Reading a Helical Leucine Patch Edged with Charge

A binder for this target has to solve two problems at once. The site centres on a helix whose exposed face carries several leucines and a tyrosine, a greasy surface that favors close-fitting hydrophobic partners. Beside that patch the same helix carries acids and bases close together, so a charged side chain can find a partner or a rival within a short distance. Loops border the patch on one side, and a second helix offers mostly polar side chains. The target is the VRR-NUC domain-containing protein from a marine sediment metagenome, and the binder is a minibinder of 84 residues. Structures and outcomes alike are computed: models are built of each complex, and binding is predicted from those modelled interfaces, not measured.

Target sequence: MSETQIVREIIRQLKKAGGDGYHVHGSTMQRAGEPDIDGSYPSSDGEWLHLKIEVKTATGVATLLQLYRLEEYRKRGYTTGVVRSWVDVLKLIRRANVNNTNHRR
Starting binder sequence: DDEAELDRLFAQAPAAIDAAEANGFDFNANNPNPNENPYPGDGPPPGGHLSPRIRRLLRRFRRLLLRILRLRAKIARLRRRRRQ

The predicted pose of the binder on its target:
């Protein structure tokens, strides 16, 4: 399955779950290393999780700059990670929901 | 401590990235289409010709990013253990 196909599937699943997703295509107007998906997912607390996701194939490897961009976004409160499937996105969401419950919002 | 060091490293990283780009390193050119063949590093492609100044800047940049990511992983592991 190509990276583009994985991105499309993740966006489809985000919309199906009541969220949204946008594929951030590489262009000269984007910062180098910008994550592939800008998305949202309904949180268990009635709020929104805002997602910045780097997508890789099974053998793909995120570059150091891509990982740095994800960490920049994580510091700003985004739910971030490198994923290879929708299941990986769900793992990120589950982890974020546990963290939010521990920090009482 | 580790969190304070992480904050200091994060303060340095944007300037290092900007300096590399200002000196002609194109991170987009060294980050090929991720849909087909993602590359493992941020350094120049094999056989590329970069000035010694740019090569030094890229080495410092890579070391800085690796330290940031390693510290973040360490902090995350320590926080998970404390929640048990």

On the target, the greasy patch is L64, L65, L67 and Y68, and the charged stretch is E71, E72, R74 and K75. The loop residues are A32, T59, V61 and T63, and the second helix brings V98, N99, N102 and H103. The binder has two helices joined by a long loop rich in proline, glycine and asparagine. In the starting design, the model does not settle on a trustworthy placement against the target, so its individual contacts cannot be read. Each mutant below is compared with the parent sequence, meaning the best design so far.

The first mutant combines I17V in the binder's helix 1 with L65Q in its helix 2. It ranks lower than the parent sequence, which stays as it is. The first substitution trims a greasy side chain and the second replaces one with a polar amide. Neither the old nor the new complex has a dependable placement, so the contacts cannot explain the result or divide it between the two.

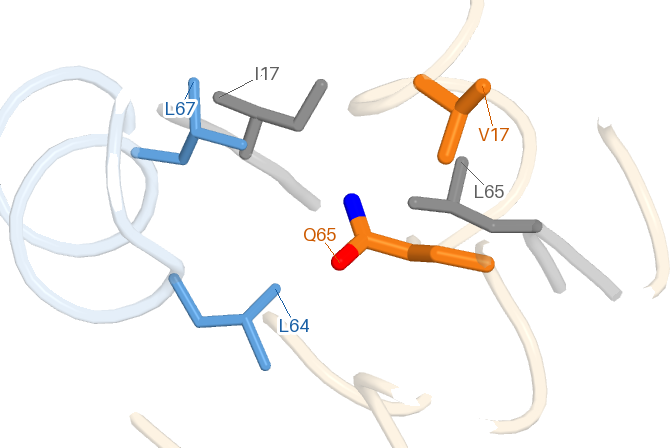
Close-up of I17V and L65Q, with the old binder laid onto the new pose, old side chains gray, new ones orange, and the target's L64 and L67 blue. Dashes in these pictures mark polar contacts in a single prediction; the text goes by what most predictions agree on, which may be fewer bonds.

The next mutant carries P14V, in helix 1, exchanging a rigid proline for a branched, greasy valine. It is a poorer predicted binder, and the parent sequence is kept. Position 14 has no readable contact before or after the substitution, so the cause remains open.

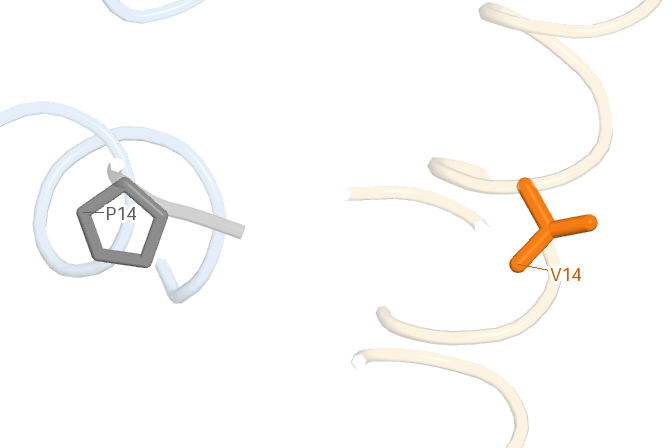
Close-up of P14V, with the old binder laid onto the new pose; no target residue is close enough to be drawn.

A13L, one position earlier in helix 1, puts a large greasy side chain where a small one was. The modelled interaction gets weaker, and the substitution is dropped. Here too the placement is too uncertain, with either residue, to say what the leucine does at the interface.

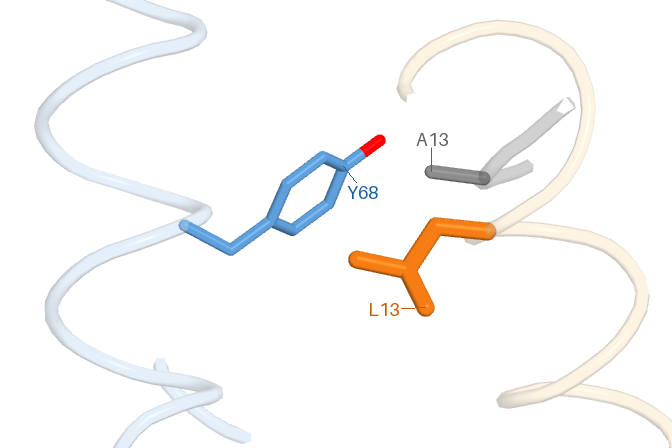
Close-up of A13L, with the target's Y68 drawn.

A20L makes the same kind of exchange further along helix 1. This mutant ranks far higher, and L20 is carried forward in the parent sequence. The new leucine makes no lasting contact with the target, so direct contact does not account for the gain. One possible inference is that its larger greasy side chain helps the binder hold its own shape. The model now gives a placement that can be read, and the contacts of the parent sequence can be followed from here on.

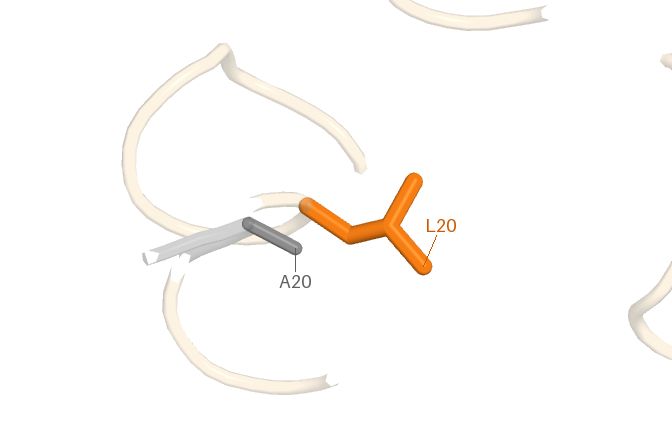
Close-up of A20L; no target residue is close enough to be drawn.

The following mutant pairs P40Q, in the binder's loop, with L69M, in helix 2. It ranks lower, and the parent sequence stands. P40 rests against the target's V61, and Q40 loses that contact; a plausible reason is that a polar amide suits a greasy valine less well than proline does. M69 still touches the target's L67, as L69 does. Elsewhere, the binder's D42 lets go of the target's L64. Because the two substitutions come together, neither can be given the blame.

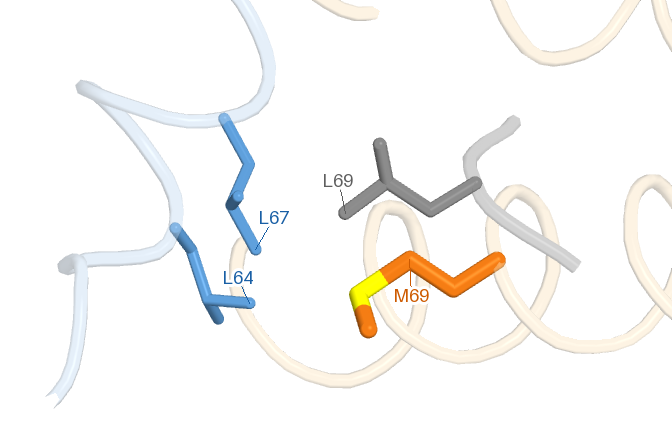
Close-up of L69M, with the target's L64 and L67 drawn.

F27L, in the loop, comes together with L65K, in helix 2. The result is a much poorer predicted binder, and neither substitution is kept. In the parent sequence, F27 lies against the target's A32 and L65, while the binder's L65 covers the target's L64 and Y68. With both changed, the model loses its reliable placement. Placing a charged lysine over a greasy patch is a likely part of the problem, but the pair does not separate it from the loss of the aromatic ring at position 27.

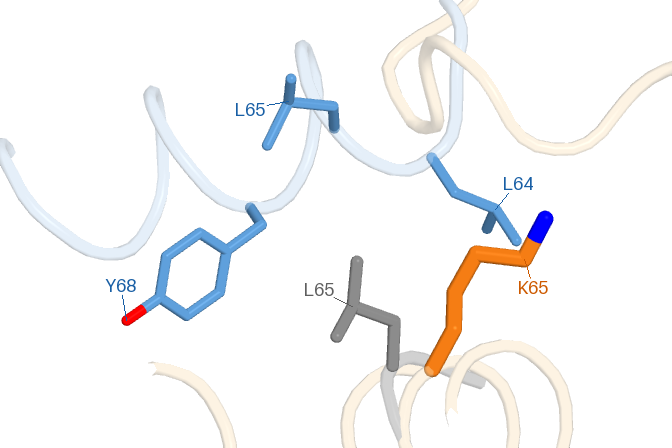
Close-up of L65K, with the variant laid onto the earlier design's pose and the target's L64, L65 and Y68 drawn.

F10Y, in helix 1, is joined by R62Q, in helix 2. The modelled interaction gets much weaker, and the parent sequence remains. F10 sits among the target's Y68, E71, E72 and K75, while R62 lies along its L64. Neither contact can be read in the mutant, whose placement is no longer dependable. Tyrosine keeps the ring and adds a polar hydroxyl, whereas glutamine gives up arginine's positive charge; which of these matters more is not settled here.

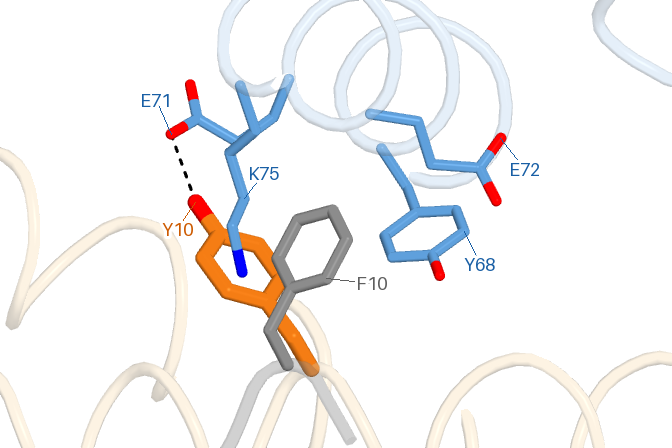
Close-up of F10Y, with the target's Y68, E71, E72 and K75 drawn.

The next mutant has D7E and I17M, both in helix 1. It ranks far lower, and the parent sequence is unchanged. D7 forms a salt bridge with the target's K75, and E7 keeps it, as expected of another acid. At position 17, isoleucine fits against the target's L65 and Y68, but methionine only grazes them and R69. The binder's D42 and F61 also lose their contacts with the target's L64 and L65. The poorer fit at position 17 may contribute, though the pair does not isolate it.

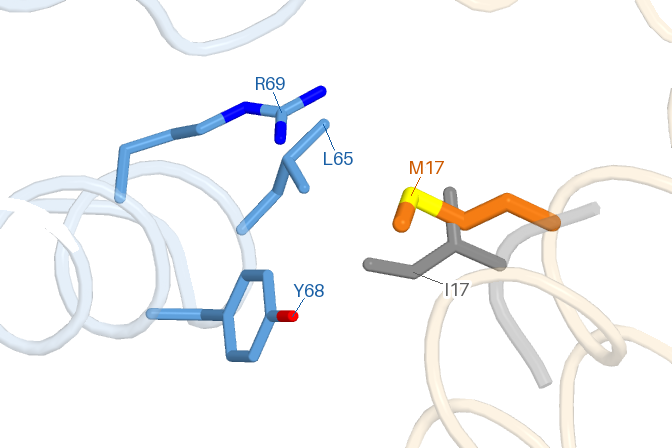
Close-up of I17M, with the target's L65, Y68 and R69 drawn.

Position 7 changes again in D7S, this time alongside L69T in helix 2. The mutant is a far poorer predicted binder, and both substitutions are set aside. Serine has no charge with which to keep the salt bridge to the target's K75, and threonine is smaller and more polar than the leucine that meets the target's L67. Neither contact can be read in the new model. Both losses are plausible contributors, and their shares are unknown.

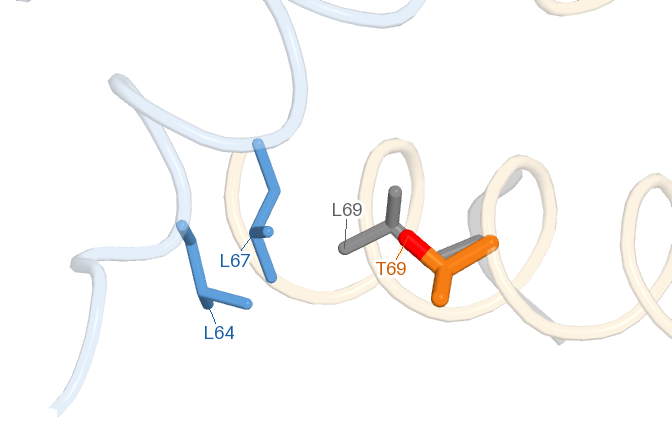
Close-up of L69T, with the target's L64 and L67 drawn.

F10R, in helix 1, is tried with N28T, in the loop. This mutant ranks about level with the parent sequence, which is retained. R10 gives up the broad contact of the aromatic ring but gains a salt bridge with the target's E72, while sitting close to the like charge of K75. The binder's E3 also picks up a salt bridge with K75. N28 has only a faint contact with the target's A32, and T28 has none that lasts. New charge pairs may offset the lost aromatic contact, which would explain the even result.

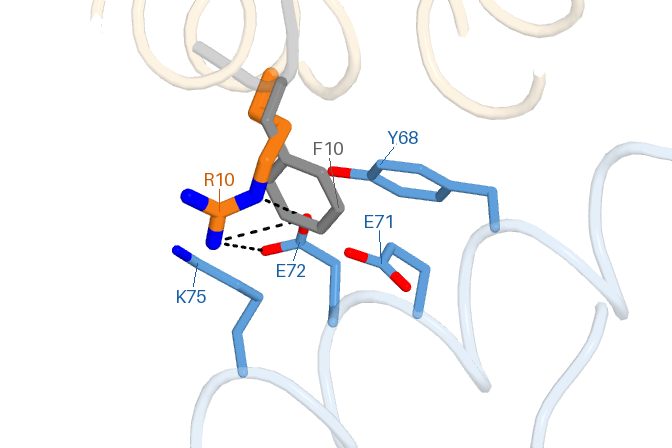
Close-up of F10R, with the target's Y68, E71, E72 and K75 drawn.

R62K, in helix 2, is a single substitution that keeps the positive charge. Even so, the mutant ranks lower, and R62 stays. K62 still lies against the target's L64, but the whole pose shifts. The binder's N31 and P34 now meet the target's T63, and N33 meets its V61, while D42 and F61 lose their hold on L64 and L65. Positive charge alone therefore does not seem to be enough at this position.

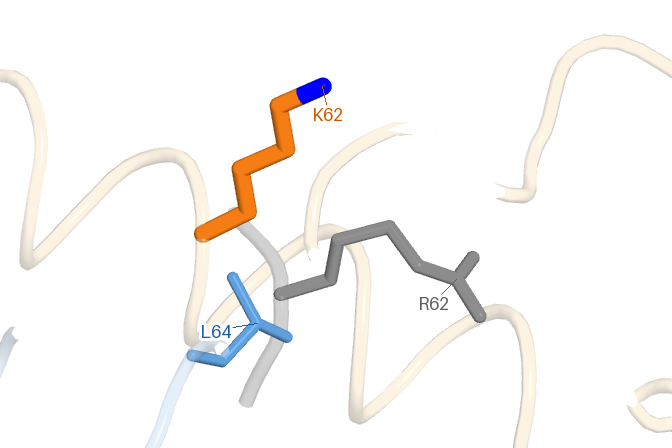
Close-up of R62K, with the target's L64 drawn.

P44D places an acid in the binder's loop. The modelled interaction gets much weaker, and the parent sequence keeps its proline. Position 44 has no lasting contact with the target in either version, yet the pose moves. N31 now touches the target's T63, and P32 reaches L64, both by packing and by a hydrogen bond between the two backbones. In exchange, the binder's D42 and L66 lose their contacts with L64. The new contacts do not make up for whatever is lost, and the contacts alone do not show why.

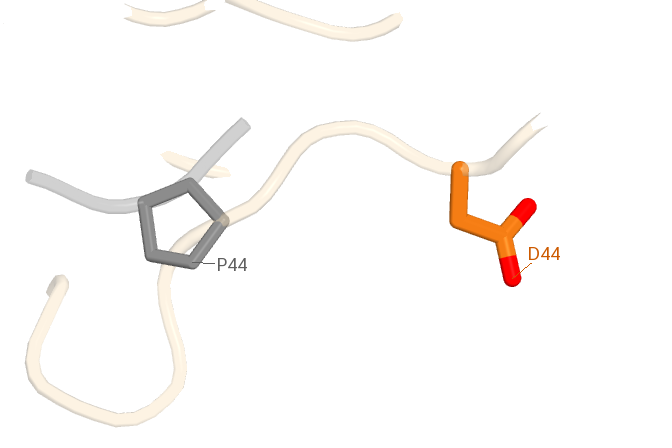
Close-up of P44D, with the old binder laid onto the new pose; no target residue is close enough to be drawn.

N35L, also in the loop, trades a polar amide for a greasy side chain. It is a much poorer predicted binder and is not kept. N35 has only a slight contact with the target's G60, and L35 has an equally slight one with L64. The pose shifts, and the binder's D42 again loses L64. Added greasiness gains little if it finds no firm partner, though that is only a partial explanation.

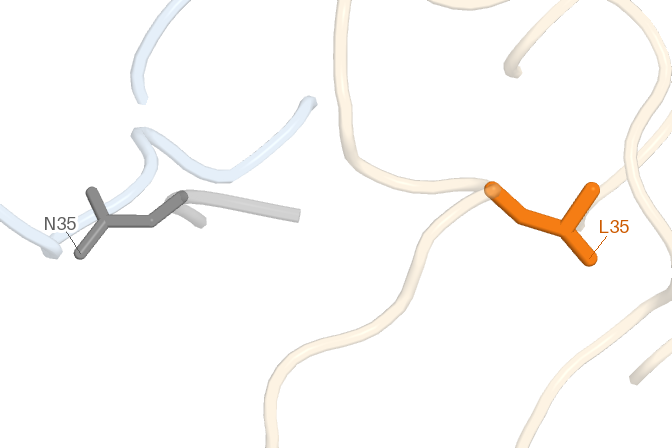
Close-up of N35L, with the old binder laid onto the new pose; no target residue is close enough to be drawn.

L65V and K74A, both in helix 2, make up the next mutant. It ranks far higher, and both substitutions pass into the parent sequence. V65 stays greasy and keeps the contacts that L65 makes with the target's L64 and Y68. Position 74 has no lasting contact as lysine or as alanine. Nearby, the binder's I68 and L69 gain contact with the target's E71, while L66 loses L64. The shorter valine may allow a better fit, but the gain belongs to the pair.

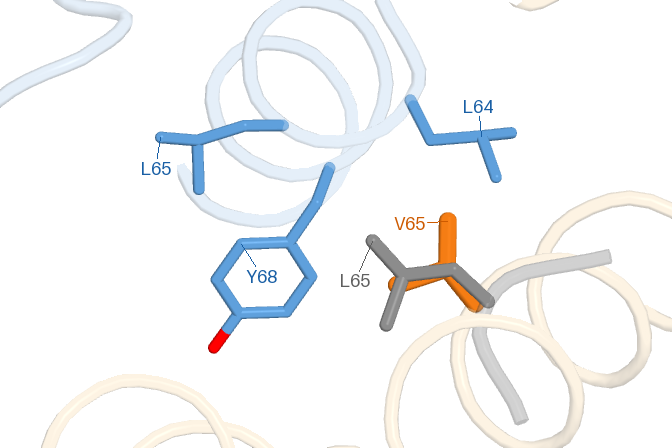
Close-up of L65V, with the target's L64, L65 and Y68 drawn.

V65W now changes that same position, together with R83L near the end of helix 2. The mutant ranks far lower, and the parent sequence keeps V65 and R83. V65 sits against the target's L64 and Y68, while R83 makes a hydrogen bond to N99 and lies against N102. With both replaced, the placement is no longer reliable. Tryptophan may be too bulky for the space valine fills, and leucine cannot replace arginine's hydrogen bond; the pair leaves the two effects entangled.

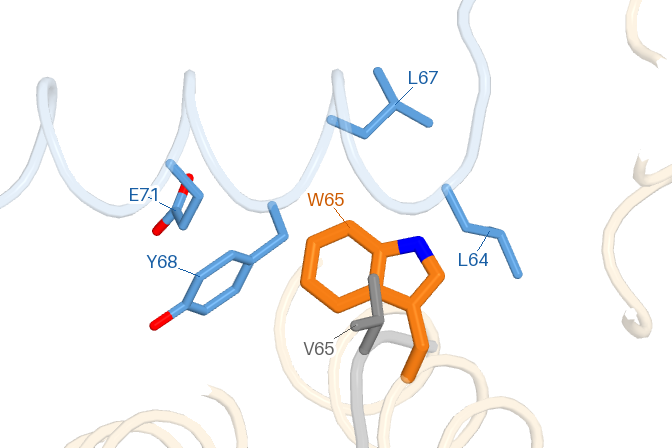
Close-up of V65W, with the target's L64, L67, Y68 and E71 drawn.

R79K, in helix 2, exchanges one positive side chain for another. The mutant ranks about the same as the parent sequence, which is left as it is. R79 lies against the target's H103, and K79 makes no lasting contact. That contact therefore seems to contribute little to the predicted binding.

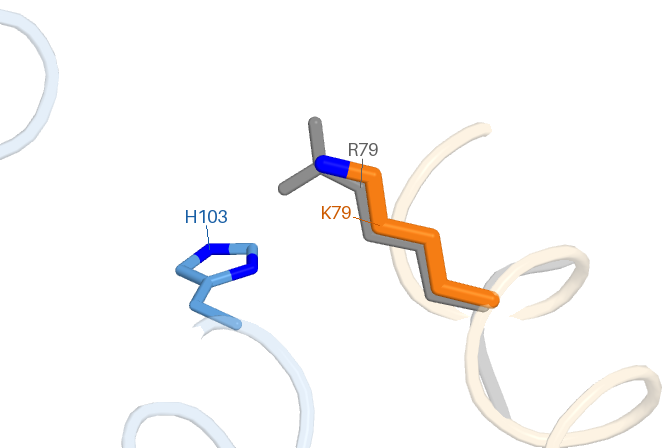
Close-up of R79K, with the target's H103 drawn.

The overall best design is the starting binder with A20L, L65V and K74A. It ranks far higher than the starting design, and its modelled placement is confident.

Final binder sequence: DDEAELDRLFAQAPAAIDALEANGFDFNANNPNPNENPYPGDGPPPGGHLSPRIRRLLRRFRRLVLRILRLRAAIARLRRRRRQ

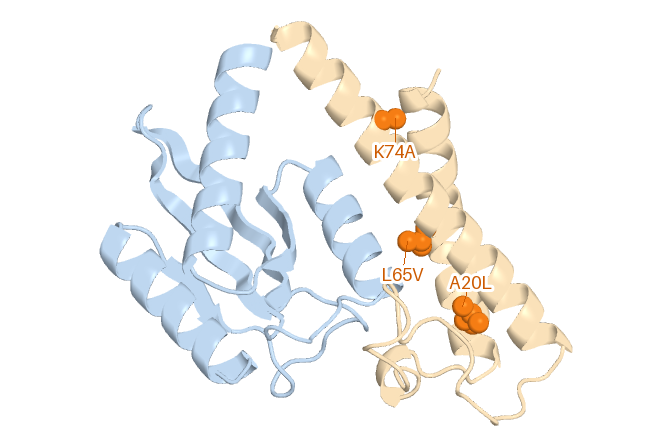
The whole final complex, with the target pale blue, the binder pale orange, and the side chains that differ from the start shown as orange spheres.

What does this target want from a binder? The predictions favor a greasy, well-fitted core against L64, L65, L67 and Y68. In the final model the binder supplies it with I17, F27, F61, V65, I68 and L69. At position 65, valine came with a large gain, while glutamine, lysine and tryptophan all appeared in mutants that ranked lower, so a modest greasy side chain looks safest. Isoleucine at 17 and leucine at 69 are also best left alone, although every test of them was part of a pair.

Around that core, the predictions favor charges that match their neighbors. An acid at position 7 suits the target's K75, though keeping that salt bridge did not rescue D7E with I17M. Phenylalanine at 10 works well beside Y68 and the charged stretch, and arginine held level there when paired with N28T. R62 is worth keeping, since even lysine did worse. R83 reaches N99 and N102, but its value was never tested alone, while position 79 accepts arginine or lysine.

The loop deserves caution. P44D and N35L each brought a large predicted loss on their own, with little direct contact to warn of it. A20L teaches the reverse: a residue with no lasting contact with the target can still bring a large predicted gain. The things to avoid are polar or charged side chains over the leucine patch, bulk where a small greasy residue already fits, and the assumption that only residues touching the target matter.